# Side-chain replacements in an antibody Fv against a VOC domain-containing protein

Target, a VOC domain-containing protein: MSPDQPQHPHQPQHQPPHPHQPQHPSTPPGGAVRLDHTVVHATDRQVSAEFLAEVLGLAVGAPFGPFLPVDLGNGVTLDFHRQRDEPIQSQHYAFLVPEDAFDVVIGRLESLRVTYYANPDHTGPGRVNHLFGGRGAYFADPDGHNMEIITRTYARP

Starting Fv: VH: EVQLVQSGAEVKKPGESLKISCKGSGYDSTDSKIGWVRQMPGKGLEWMGIINFYFSLKRYSPSFQGQVTISADKSITTAYLQWSSLKASDTAMYYCARKDIKENNYFDHWGQGTLVTVSS VL: DIVMTQTPLSSPVTLGQPASISCRSSQSVDDGDGDNLLYWLQQRPGQPPRLLIYEATNRLSGVPDRFSGSGAGTDFTLKISRVEAEDVGVYYCMQDYQYPITFGGGTKVEIK

Modelled complex:
């Protein structure tokens, strides 16, 4: 299954519905909860941000305090944070990319000599998977984070 | 011990090409960045760009984008700075400097410099 | 780009007396975790640059304790408590908070 979501100290708290609401809405009041940003720990935030931005065709933004941001273009920001004194624990980050961008991303991985894999345990080197009617692949970032690209959102129960 | 050894001084004419090198030694398989710095005669230091050896990803200063090519050969731990067509204004001292990606995230070792003289 | 401004441009000092060099950045180079990504380099005549101080205040191993760095955010100082003949040269501040990496214009320290 997916790894833990990165912890973020300012994740919005979901408020319970008001006791006088006539129905249980399918979404919380004020619209759906969305991930706003998350931290990616790195030994060198510039290297890691530049790597992922190159692979995904994004840009590294200006530093914001301890964070070096990469905007995903959907309102979510990856904040690359330098962690120098402790081992970085591998986390999993999955990115939905357009079908016509998938082969471009694969080509960039090949140009960078980064092995990609069909499976999350990094079996199936140089191969992609076809889960959920799309395509997917896994690769490691410079610190061993398990990155994933998919062209279709996983089927939900 | 970490060392950076640069290629020797060059005397060139305008319009000629040139590729100078910065060979690293004395450090393990730790990933490194190599930055290039220009110092024109009697002037200060200017950052030209930087390359990450493992991915060969590079970043140029806006002032040098399109003016030079930075490259690397990680099999021999060597970075390169290259001009396709030299100008007299390229006369300068060129330094390389090493930054360790995982440890000491600062430029703690510098090459001895390569003097490039471009004149008719 | 972050502009680094050094003062003075020239610092002639009497042997054994202190020298003080100021560096101001056009924006903060504090990374928010207490590390100021500000560096001091020494370039002796005819030699390559040499790192003295990393992250504003930390002396690199082998650098004499007469060199000290201080400051935070946008304002930084390099002090030489007792200038020696071997300290003659040009001193540069450098920021590595964001690309492009930028240097101050340099401060020439010389014995008068």
């Amino acid at each position: 299954m997916s790894p833990d979501q990165p912890q973020h100290p300012h994740q919005p708290q979901h408020q319970p519905p008001h006791p006088h609401q006539p129905q249980h809405p399918s979404t919380p009041p004020g619209g759906a909860v969305r991930l706003d940003h998350t931290v990616v720990h790195a030994t060198d935030r510039q290297v890691s941000a530049e790597f992922l931005a190159e692979v995904l065709g994004l840009a590294v933004g200006a530093p914001f305090g301890p964070f070096l941001p990469v905007d995903l273009g959907n309102g979510v920001t990856l904040d690359f944070h330098r962690q120098r004194d402790e081992p970085i624990q591998s986390q999993h980050y999955a990115f939905l990319v357009p079908e016509d961008a998938f082969d471009v991303v694969i080509g960039r991985l090949e140009s960078l000599r980064v092995t990609y894999y069909a499976n999350p345990d990094h079996t199936g080197p140089g191969r992609v998977n076809h889960l959920f009617g799309g395509r997917g692949a896994y690769f490691a970032d410079p610190d061993g984070h398990n990155m994933e690209i998919i062209t279709r959102t996983y089927a939900r129960p | 011990e970490v060392q950076l050894v640069q290629s020797g001084a060059e005397v060139k004419k305008p319009g000629e090409s040139l590729k100078i090198s910065c060979k690293g030694s004395g450090y393990d398989s730790t990933d490194s960045k190599i930055g290039w710095v220009r110092q024109m005669p009697g002037k200060g230091l200017e950052w030209m760009g930087i390359i990450n050896f493992y991915f060969s990803l590079k970043r140029y200063s806006p002032s040098f984008q399109g003016q030079v090519t930075i490259s690397a050969d990680k099999s021999i731990t060597t970075a390169y700075l290259q001009w396709s067509s030299l100008k007299a204004s390229d006369t300068a001292m060129y330094y390389c400097a090493r930054k360790d990606i995982k440890e000491n995230n600062y430029f703690d070792h510098w090459g001895q410099g390569t003097l490039v003289t471009v004149s008719s | 780009d972050i502009v680094m401004t050094q003062t003075p441009l020239s610092s002639p000092v009497t042997l054994g007396q202190p020298a003080s060099i100021s560096c101001r950045s056009s924006q903060s180079v504090d990374d928010g975790d207490g590390d100021n990504l500000l560096y001091w380099l020494q370039q002796r005549p005819g030699q390559p640059p040499r790192l003295l101080i990393y992250e504003a205040t930390n002396r690199l191993s082998g650098v004499p304790d007469r060199f000290s760095g201080s400051g935070a955010g946008t304002d930084f100082t390099l002090k030489i408590s007792r200038v020696e003949a071997e300290d003659v040269g040009v001193y540069y501040c450098m920021q590595d908070y964001q690309y492009p990496i930028t240097f101050g214009g340099g401060t020439k320290v010389e014995i008068k």

Numbering is sequential along each chain. Antibody residues carry the prefix VH or VL; all others belong to the target.

The site combined a hydrophobic patch around Phe51, Leu112, Val114 and Pro142, the acidic Asp44 and Glu50, a basic pair formed by Arg82 and Arg84, and a loop bearing Pro63, Gly65 and Pro66. VH covered the patch and the acids, while VL faced the basic pair and the loop. Every structure and binding effect described here was computed by a prediction model, not measured.

## VH N105D

VH Asn105, in CDR-H3, rested against Arg82. With aspartate there, predicted binding was about the same, and the starting design was kept. A salt bridge to Arg82 formed, but the cost of stripping water from the new charge may have cancelled its benefit.

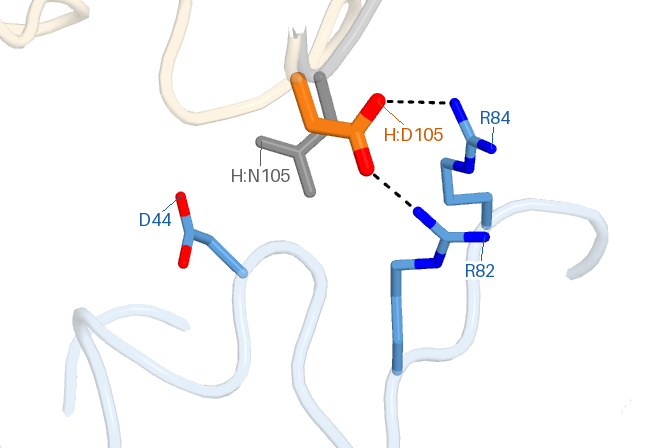
VH N105D beside Asp44, Arg82 and Arg84, with the old side chain gray, the new one orange and target residues blue. These views use one predicted model apiece and draw its polar contacts as dashes; a bond that most other predictions lack is treated as absent in the text.

## VH Y54Q

VH Tyr54, in CDR-H2, had no lasting target contact. The glutamine variant was predicted to bind better and became the best design so far. Glutamine made no steady contact either, although VH Leu57 now touched Glu50, so any benefit was probably indirect.

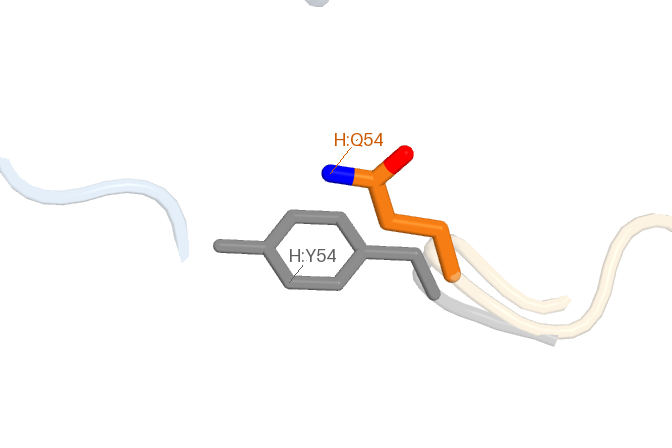
VH Y54Q, with no target residue near enough to show.

## VH K33R

VH Lys33, in CDR-H1, formed a salt bridge with Asp44. Arginine was inferior by the score and was dropped. It preserved the bridge and reached Val47, but VH Leu57 lost Glu50. The bulkier guanidinium group may have disturbed neighbouring packing.

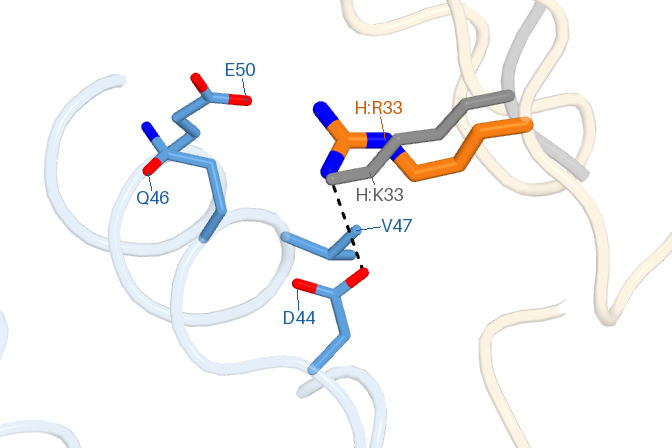
VH K33R with Asp44, Gln46, Val47 and Glu50.

## VH K102W + VL G32I + VL Y97T

VH Lys102 grazed Thr43, VL Gly32 brushed Gly65 and Pro66, and VL Tyr97 lay against Pro63. Replacing all three was predicted to destabilize the complex greatly. No reliable binding arrangement emerged, so contacts could not reveal which replacement was responsible.

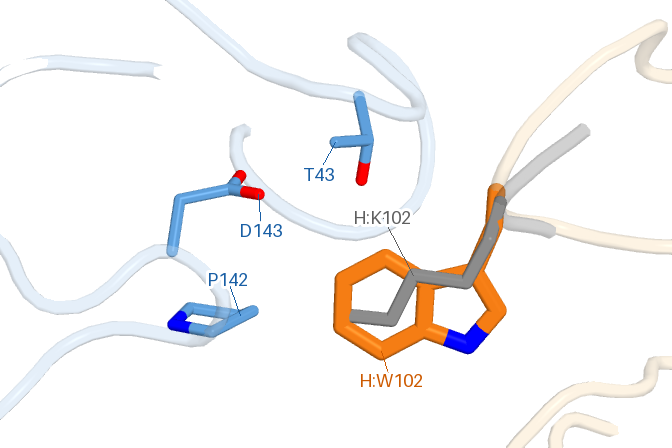
VH K102W, superimposed on the earlier pose, near Thr43, Pro142 and Asp143.

## VL G32I + VL D35T

In CDR-L1, VL Gly32 skimmed Gly65 and Pro66, while VL Asp35 paired with Arg84. The variant was far inferior by the score and could not be placed with confidence. Crowding at the loop and removal of a salt bridge were both plausible causes.

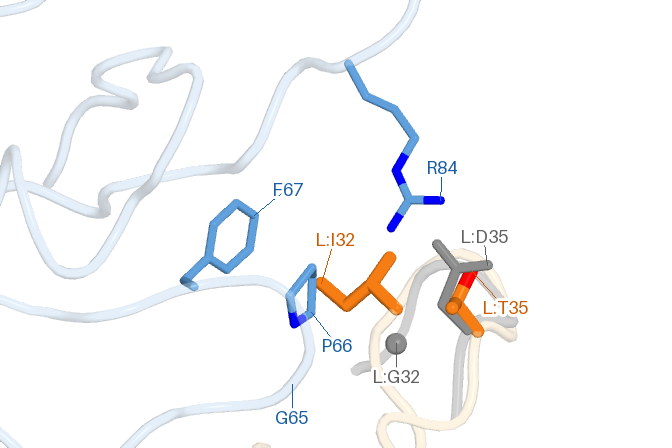
VL G32I + VL D35T, overlaid on the earlier pose, with Gly65, Pro66, Phe67 and Arg84.

## VH F55Y + VL D35Y

VH Phe55, in CDR-H2, sat against Phe51, Leu112, Val114 and Pro142, and VL Asp35 bridged to Arg84. The two tyrosines were predicted to stabilize the complex, and both were carried forward.

VH Tyr55 kept the same hydrophobic partners. VL Tyr35 leaned on Arg84, which now formed a salt bridge with VL Asp31, and VH Asn105 gained a hydrogen bond to Asp44. Offering arginine both an aromatic ring and a carboxylate may have helped, though neither replacement was tested alone.

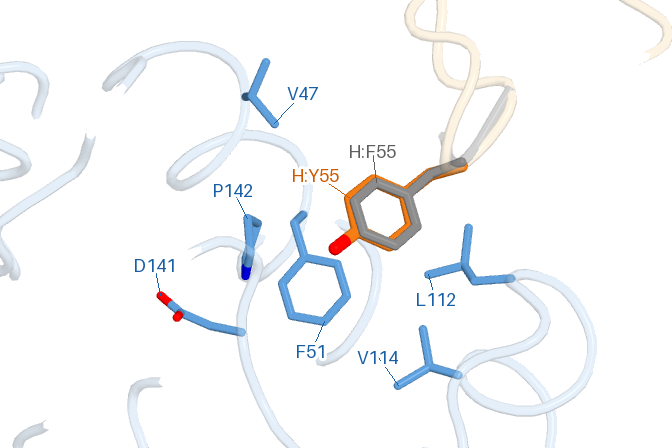
VH F55Y among Val47, Phe51, Leu112, Val114 and Pro142.

## VH F53P

VH Phe53, in CDR-H2, made no consistent target contact. Proline left the score essentially unchanged and was not adopted here. It also stayed off the target. The VH Glu103 backbone gained a hydrogen bond to Arg82, perhaps offsetting the lost contacts of VH Lys33 with Asp44 and VH Leu57 with Glu50.

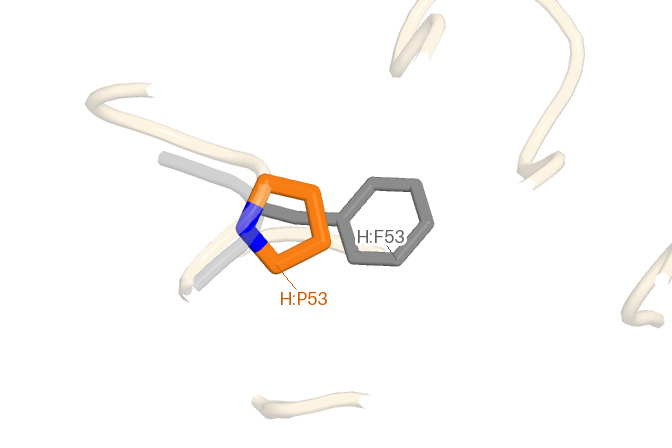
VH F53P, with no target residue within drawing range.

## VH N105Y + VL Y97W

VH Asn105 hydrogen-bonded to Asp44 and touched Arg82; VL Tyr97, in CDR-L3, met Pro63 and bonded to the Gly65 backbone. This variant was predicted to bind worse. The new tyrosine lay against Thr43 and Arg84, and the tryptophan against Arg45 and Pro66. Despite added contacts elsewhere, VH Ile101 lost Asp44 and Val47, suggesting that the larger rings displaced useful packing.

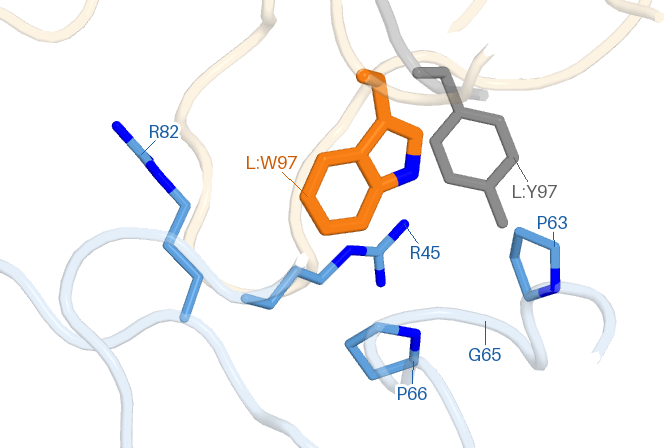
VL Y97W with Arg45, Pro63, Gly65, Pro66 and Arg82.

## VL G32I

VL Gly32 made only glancing contact with Pro66. Isoleucine alone was predicted to destabilize the complex. It added packing against Gly65 and Pro66, so the contacts did not explain the loss. CDR-L1 may have needed glycine's backbone freedom or small size, which would also fit both earlier variants containing this replacement.

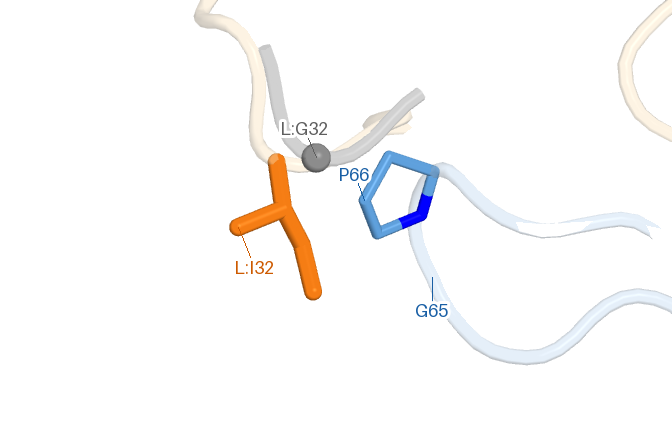
VL G32I next to Gly65 and Pro66.

## VH K102T

VH Lys102, in CDR-H3, lightly touched Thr43. Threonine made no appreciable difference to predicted binding, so lysine stayed. The new contact with Thr43 was equally faint, suggesting that this side chain contributed little here.

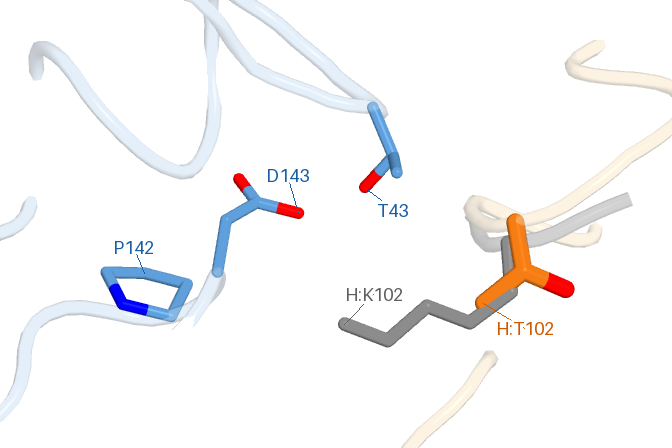
VH K102T near Thr43, Pro142 and Asp143.

## VL D31L

VL Asp31 held a salt bridge with Arg84. By the score, leucine was inferior. It only brushed Arg45, Gly65, Pro66 and Arg84, and VL Asp33 lost its hydrogen bond to His81. A nonpolar side chain was probably a poor substitute for an acid beside this basic surface.

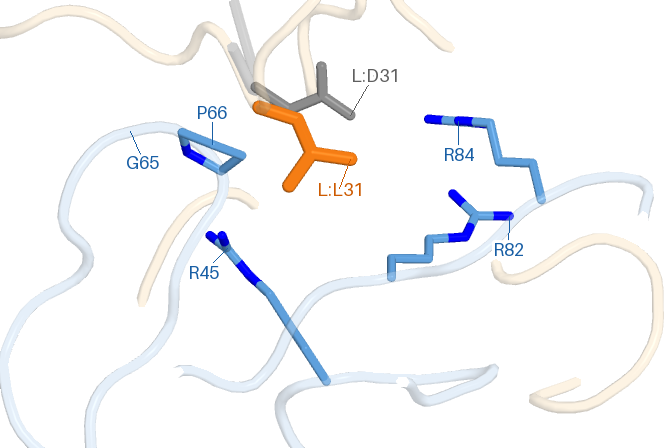
VL D31L with Arg45, Gly65, Pro66, Arg82 and Arg84.

## VH K33A + VH F53P + VL D33E

VH Lys33 paired with Asp44, VH Phe53 had no steady partner, and VL Asp33 hydrogen-bonded to His81. The combination was superior by the score and became the best design so far.

Neither VH Ala33 nor VH Pro53 engaged the target, but VH Lys99 took over the Asp44 bridge. The longer VL Glu33 retained the His81 bond while resting against Pro66 and His81, and VH Leu57 exchanged Glu50 for Phe51. Since proline alone had been neutral, the gain probably involved one or both of the other replacements.

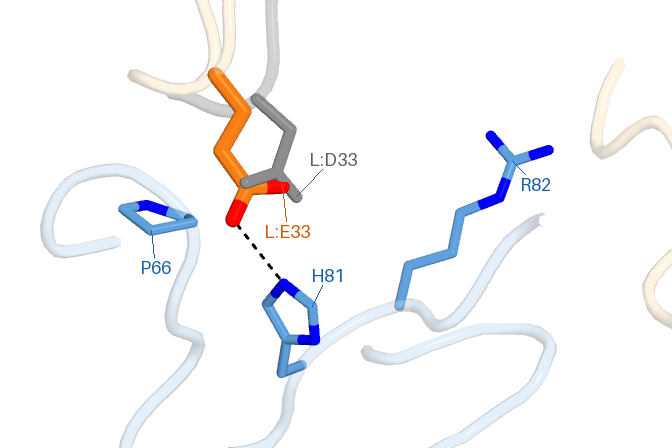
VL D33E beside Pro66, His81 and Arg82.

## VH Y55K + VH I101R

VH Tyr55 covered the hydrophobic patch, while VH Ile101 touched Asp44 and Val47 and bonded through its backbone to Thr43. The variant was predicted to bind far worse, and its placement was uncertain. Burying positive charges where these side chains had packed was probably costly.

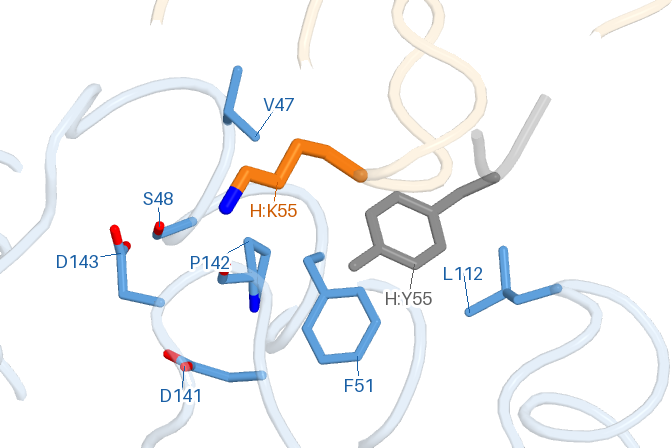
VH Y55K, superimposed on the earlier pose, near Val47, Phe51, Leu112 and Pro142.

## VL Y99L

VL Tyr99, in CDR-L3, lay against Gln46. Leucine was about level by the score, and tyrosine was retained. The Gln46 contact survived, implying that it did not require an aromatic ring.

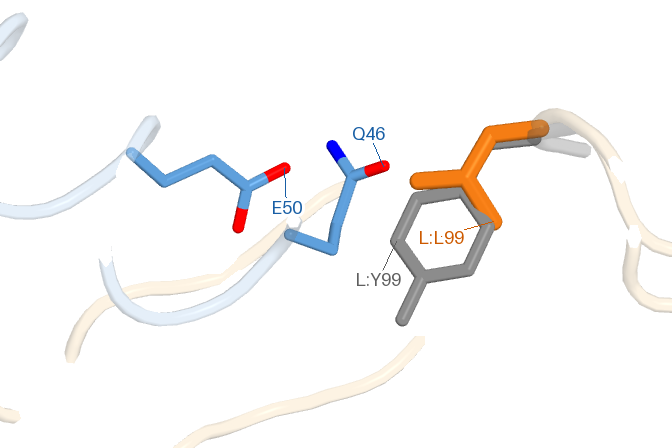
VL Y99L with Gln46 and Glu50.

## VH N105D + VL D31Y + VL Y35R

VH Asn105 hydrogen-bonded to Asp44, Arg82 and the Thr43 backbone, while VL Asp31 and VL Tyr35 held Arg84. Together, the replacements were predicted to destabilize the complex severely, and the Fv docked differently.

VH Asp105 bridged to Arg82 but approached the similarly charged Asp85. VL Tyr31 met Arg45, Pro66 and Arg82, and VL Arg35 found no steady partner. Depriving Arg84 of its CDR-L1 partners likely contributed.

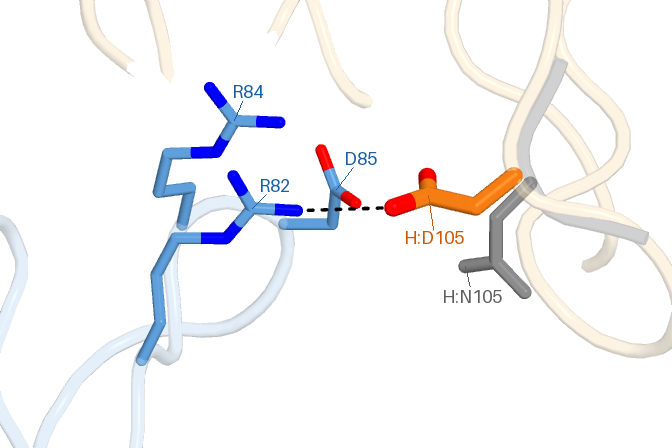
VH N105D with Arg82, Arg84 and Asp85, the earlier binder overlaid on the new pose.

## VH Y55L + VL E55D

VH Tyr55 spanned the hydrophobic patch, and VL Glu55, in CDR-L2, bridged to both Arg82 and Arg84. This pair of replacements was far inferior by the score. Leucine kept Phe51 and Pro142 but lost Leu112 and Val114, while aspartate scarcely reached Arg84. Both side chains seemed too short, although their effects were not separated.

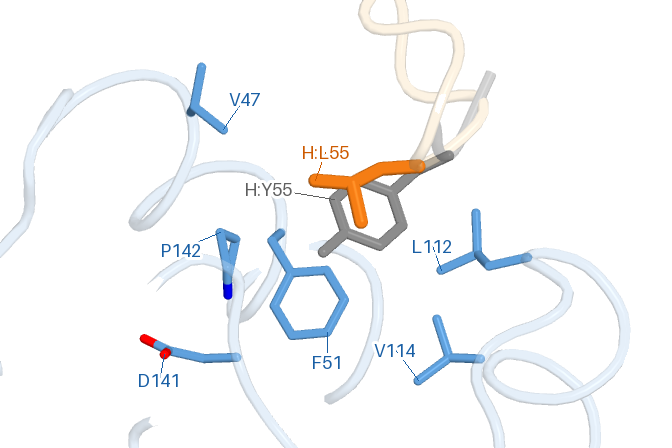
VH Y55L among Val47, Phe51, Leu112, Val114 and Pro142.

## VH L57F + VL E55R + VL Y97F

VH Leu57 touched Phe51, Glu54 and Leu112; VL Glu55 paired with Arg82 and Arg84; and VL Tyr97 met Pro63 and bonded through its backbone to Arg45. The variant was predicted to bind much worse, and no dependable complex was obtained. Repulsion between VL Arg55 and the basic pair was a likely cause, but the other replacements could also have mattered.

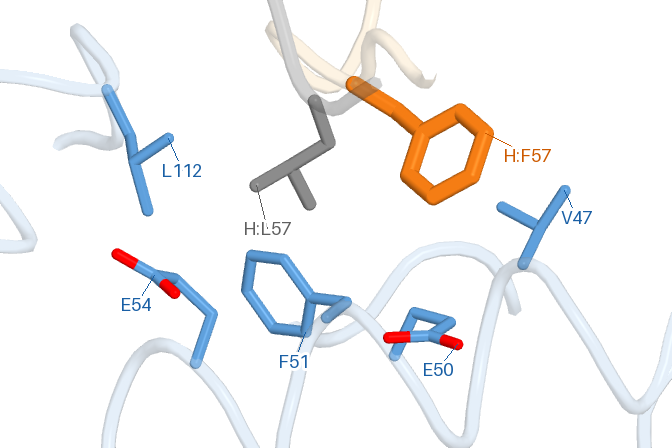
VH L57F, overlaid on the earlier pose, with Val47, Glu50, Phe51, Glu54 and Leu112.

## The final design

The best design overall carried VH K33A + F53P + Y54Q + F55Y and VL D33E + D35Y, and it was predicted to bind far better than the start.

Final Fv: VH: EVQLVQSGAEVKKPGESLKISCKGSGYDSTDSAIGWVRQMPGKGLEWMGIINPQYSLKRYSPSFQGQVTISADKSITTAYLQWSSLKASDTAMYYCARKDIKENNYFDHWGQGTLVTVSS VL: DIVMTQTPLSSPVTLGQPASISCRSSQSVDDGEGYNLLYWLQQRPGQPPRLLIYEATNRLSGVPDRFSGSGAGTDFTLKISRVEAEDVGVYYCMQDYQYPITFGGGTKVEIK

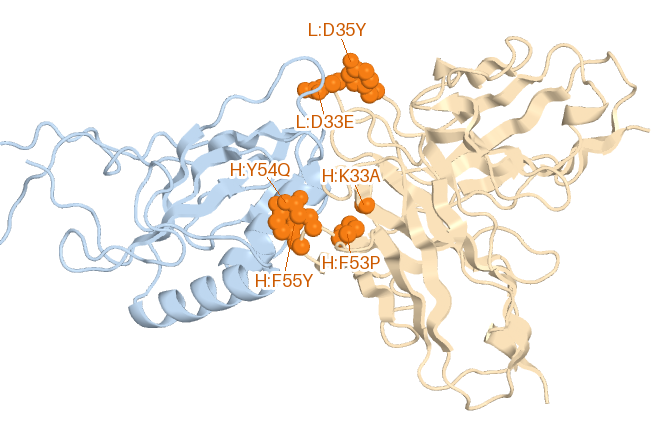
The final complex, with the target pale blue, the binder pale orange and side chains differing from the start as orange spheres.

## What this target wants from a binder

The predictions favored a large aromatic residue at VH 55 over the Phe51 patch, supported by aliphatic packing from VH Leu57 and VH Ile101. Around Arg82 and Arg84, they favored an acid at VL 31, glutamate's reach at VL 55 and tyrosine at VL 35. In the final model, VH Lys99 and VH Arg59 countered Asp44 and Glu50, VH Asn105 supplied hydrogen bonds, and VL Glu33 engaged His81. Many of these preferences rested on combined replacements.

VH 102 and VL 99 tolerated the single replacements tried. The predictions argued against isoleucine in place of VL Gly32, arginine at VH 33, shorter side chains at the main contacts, and positive charge facing either the hydrophobic patch or the basic pair.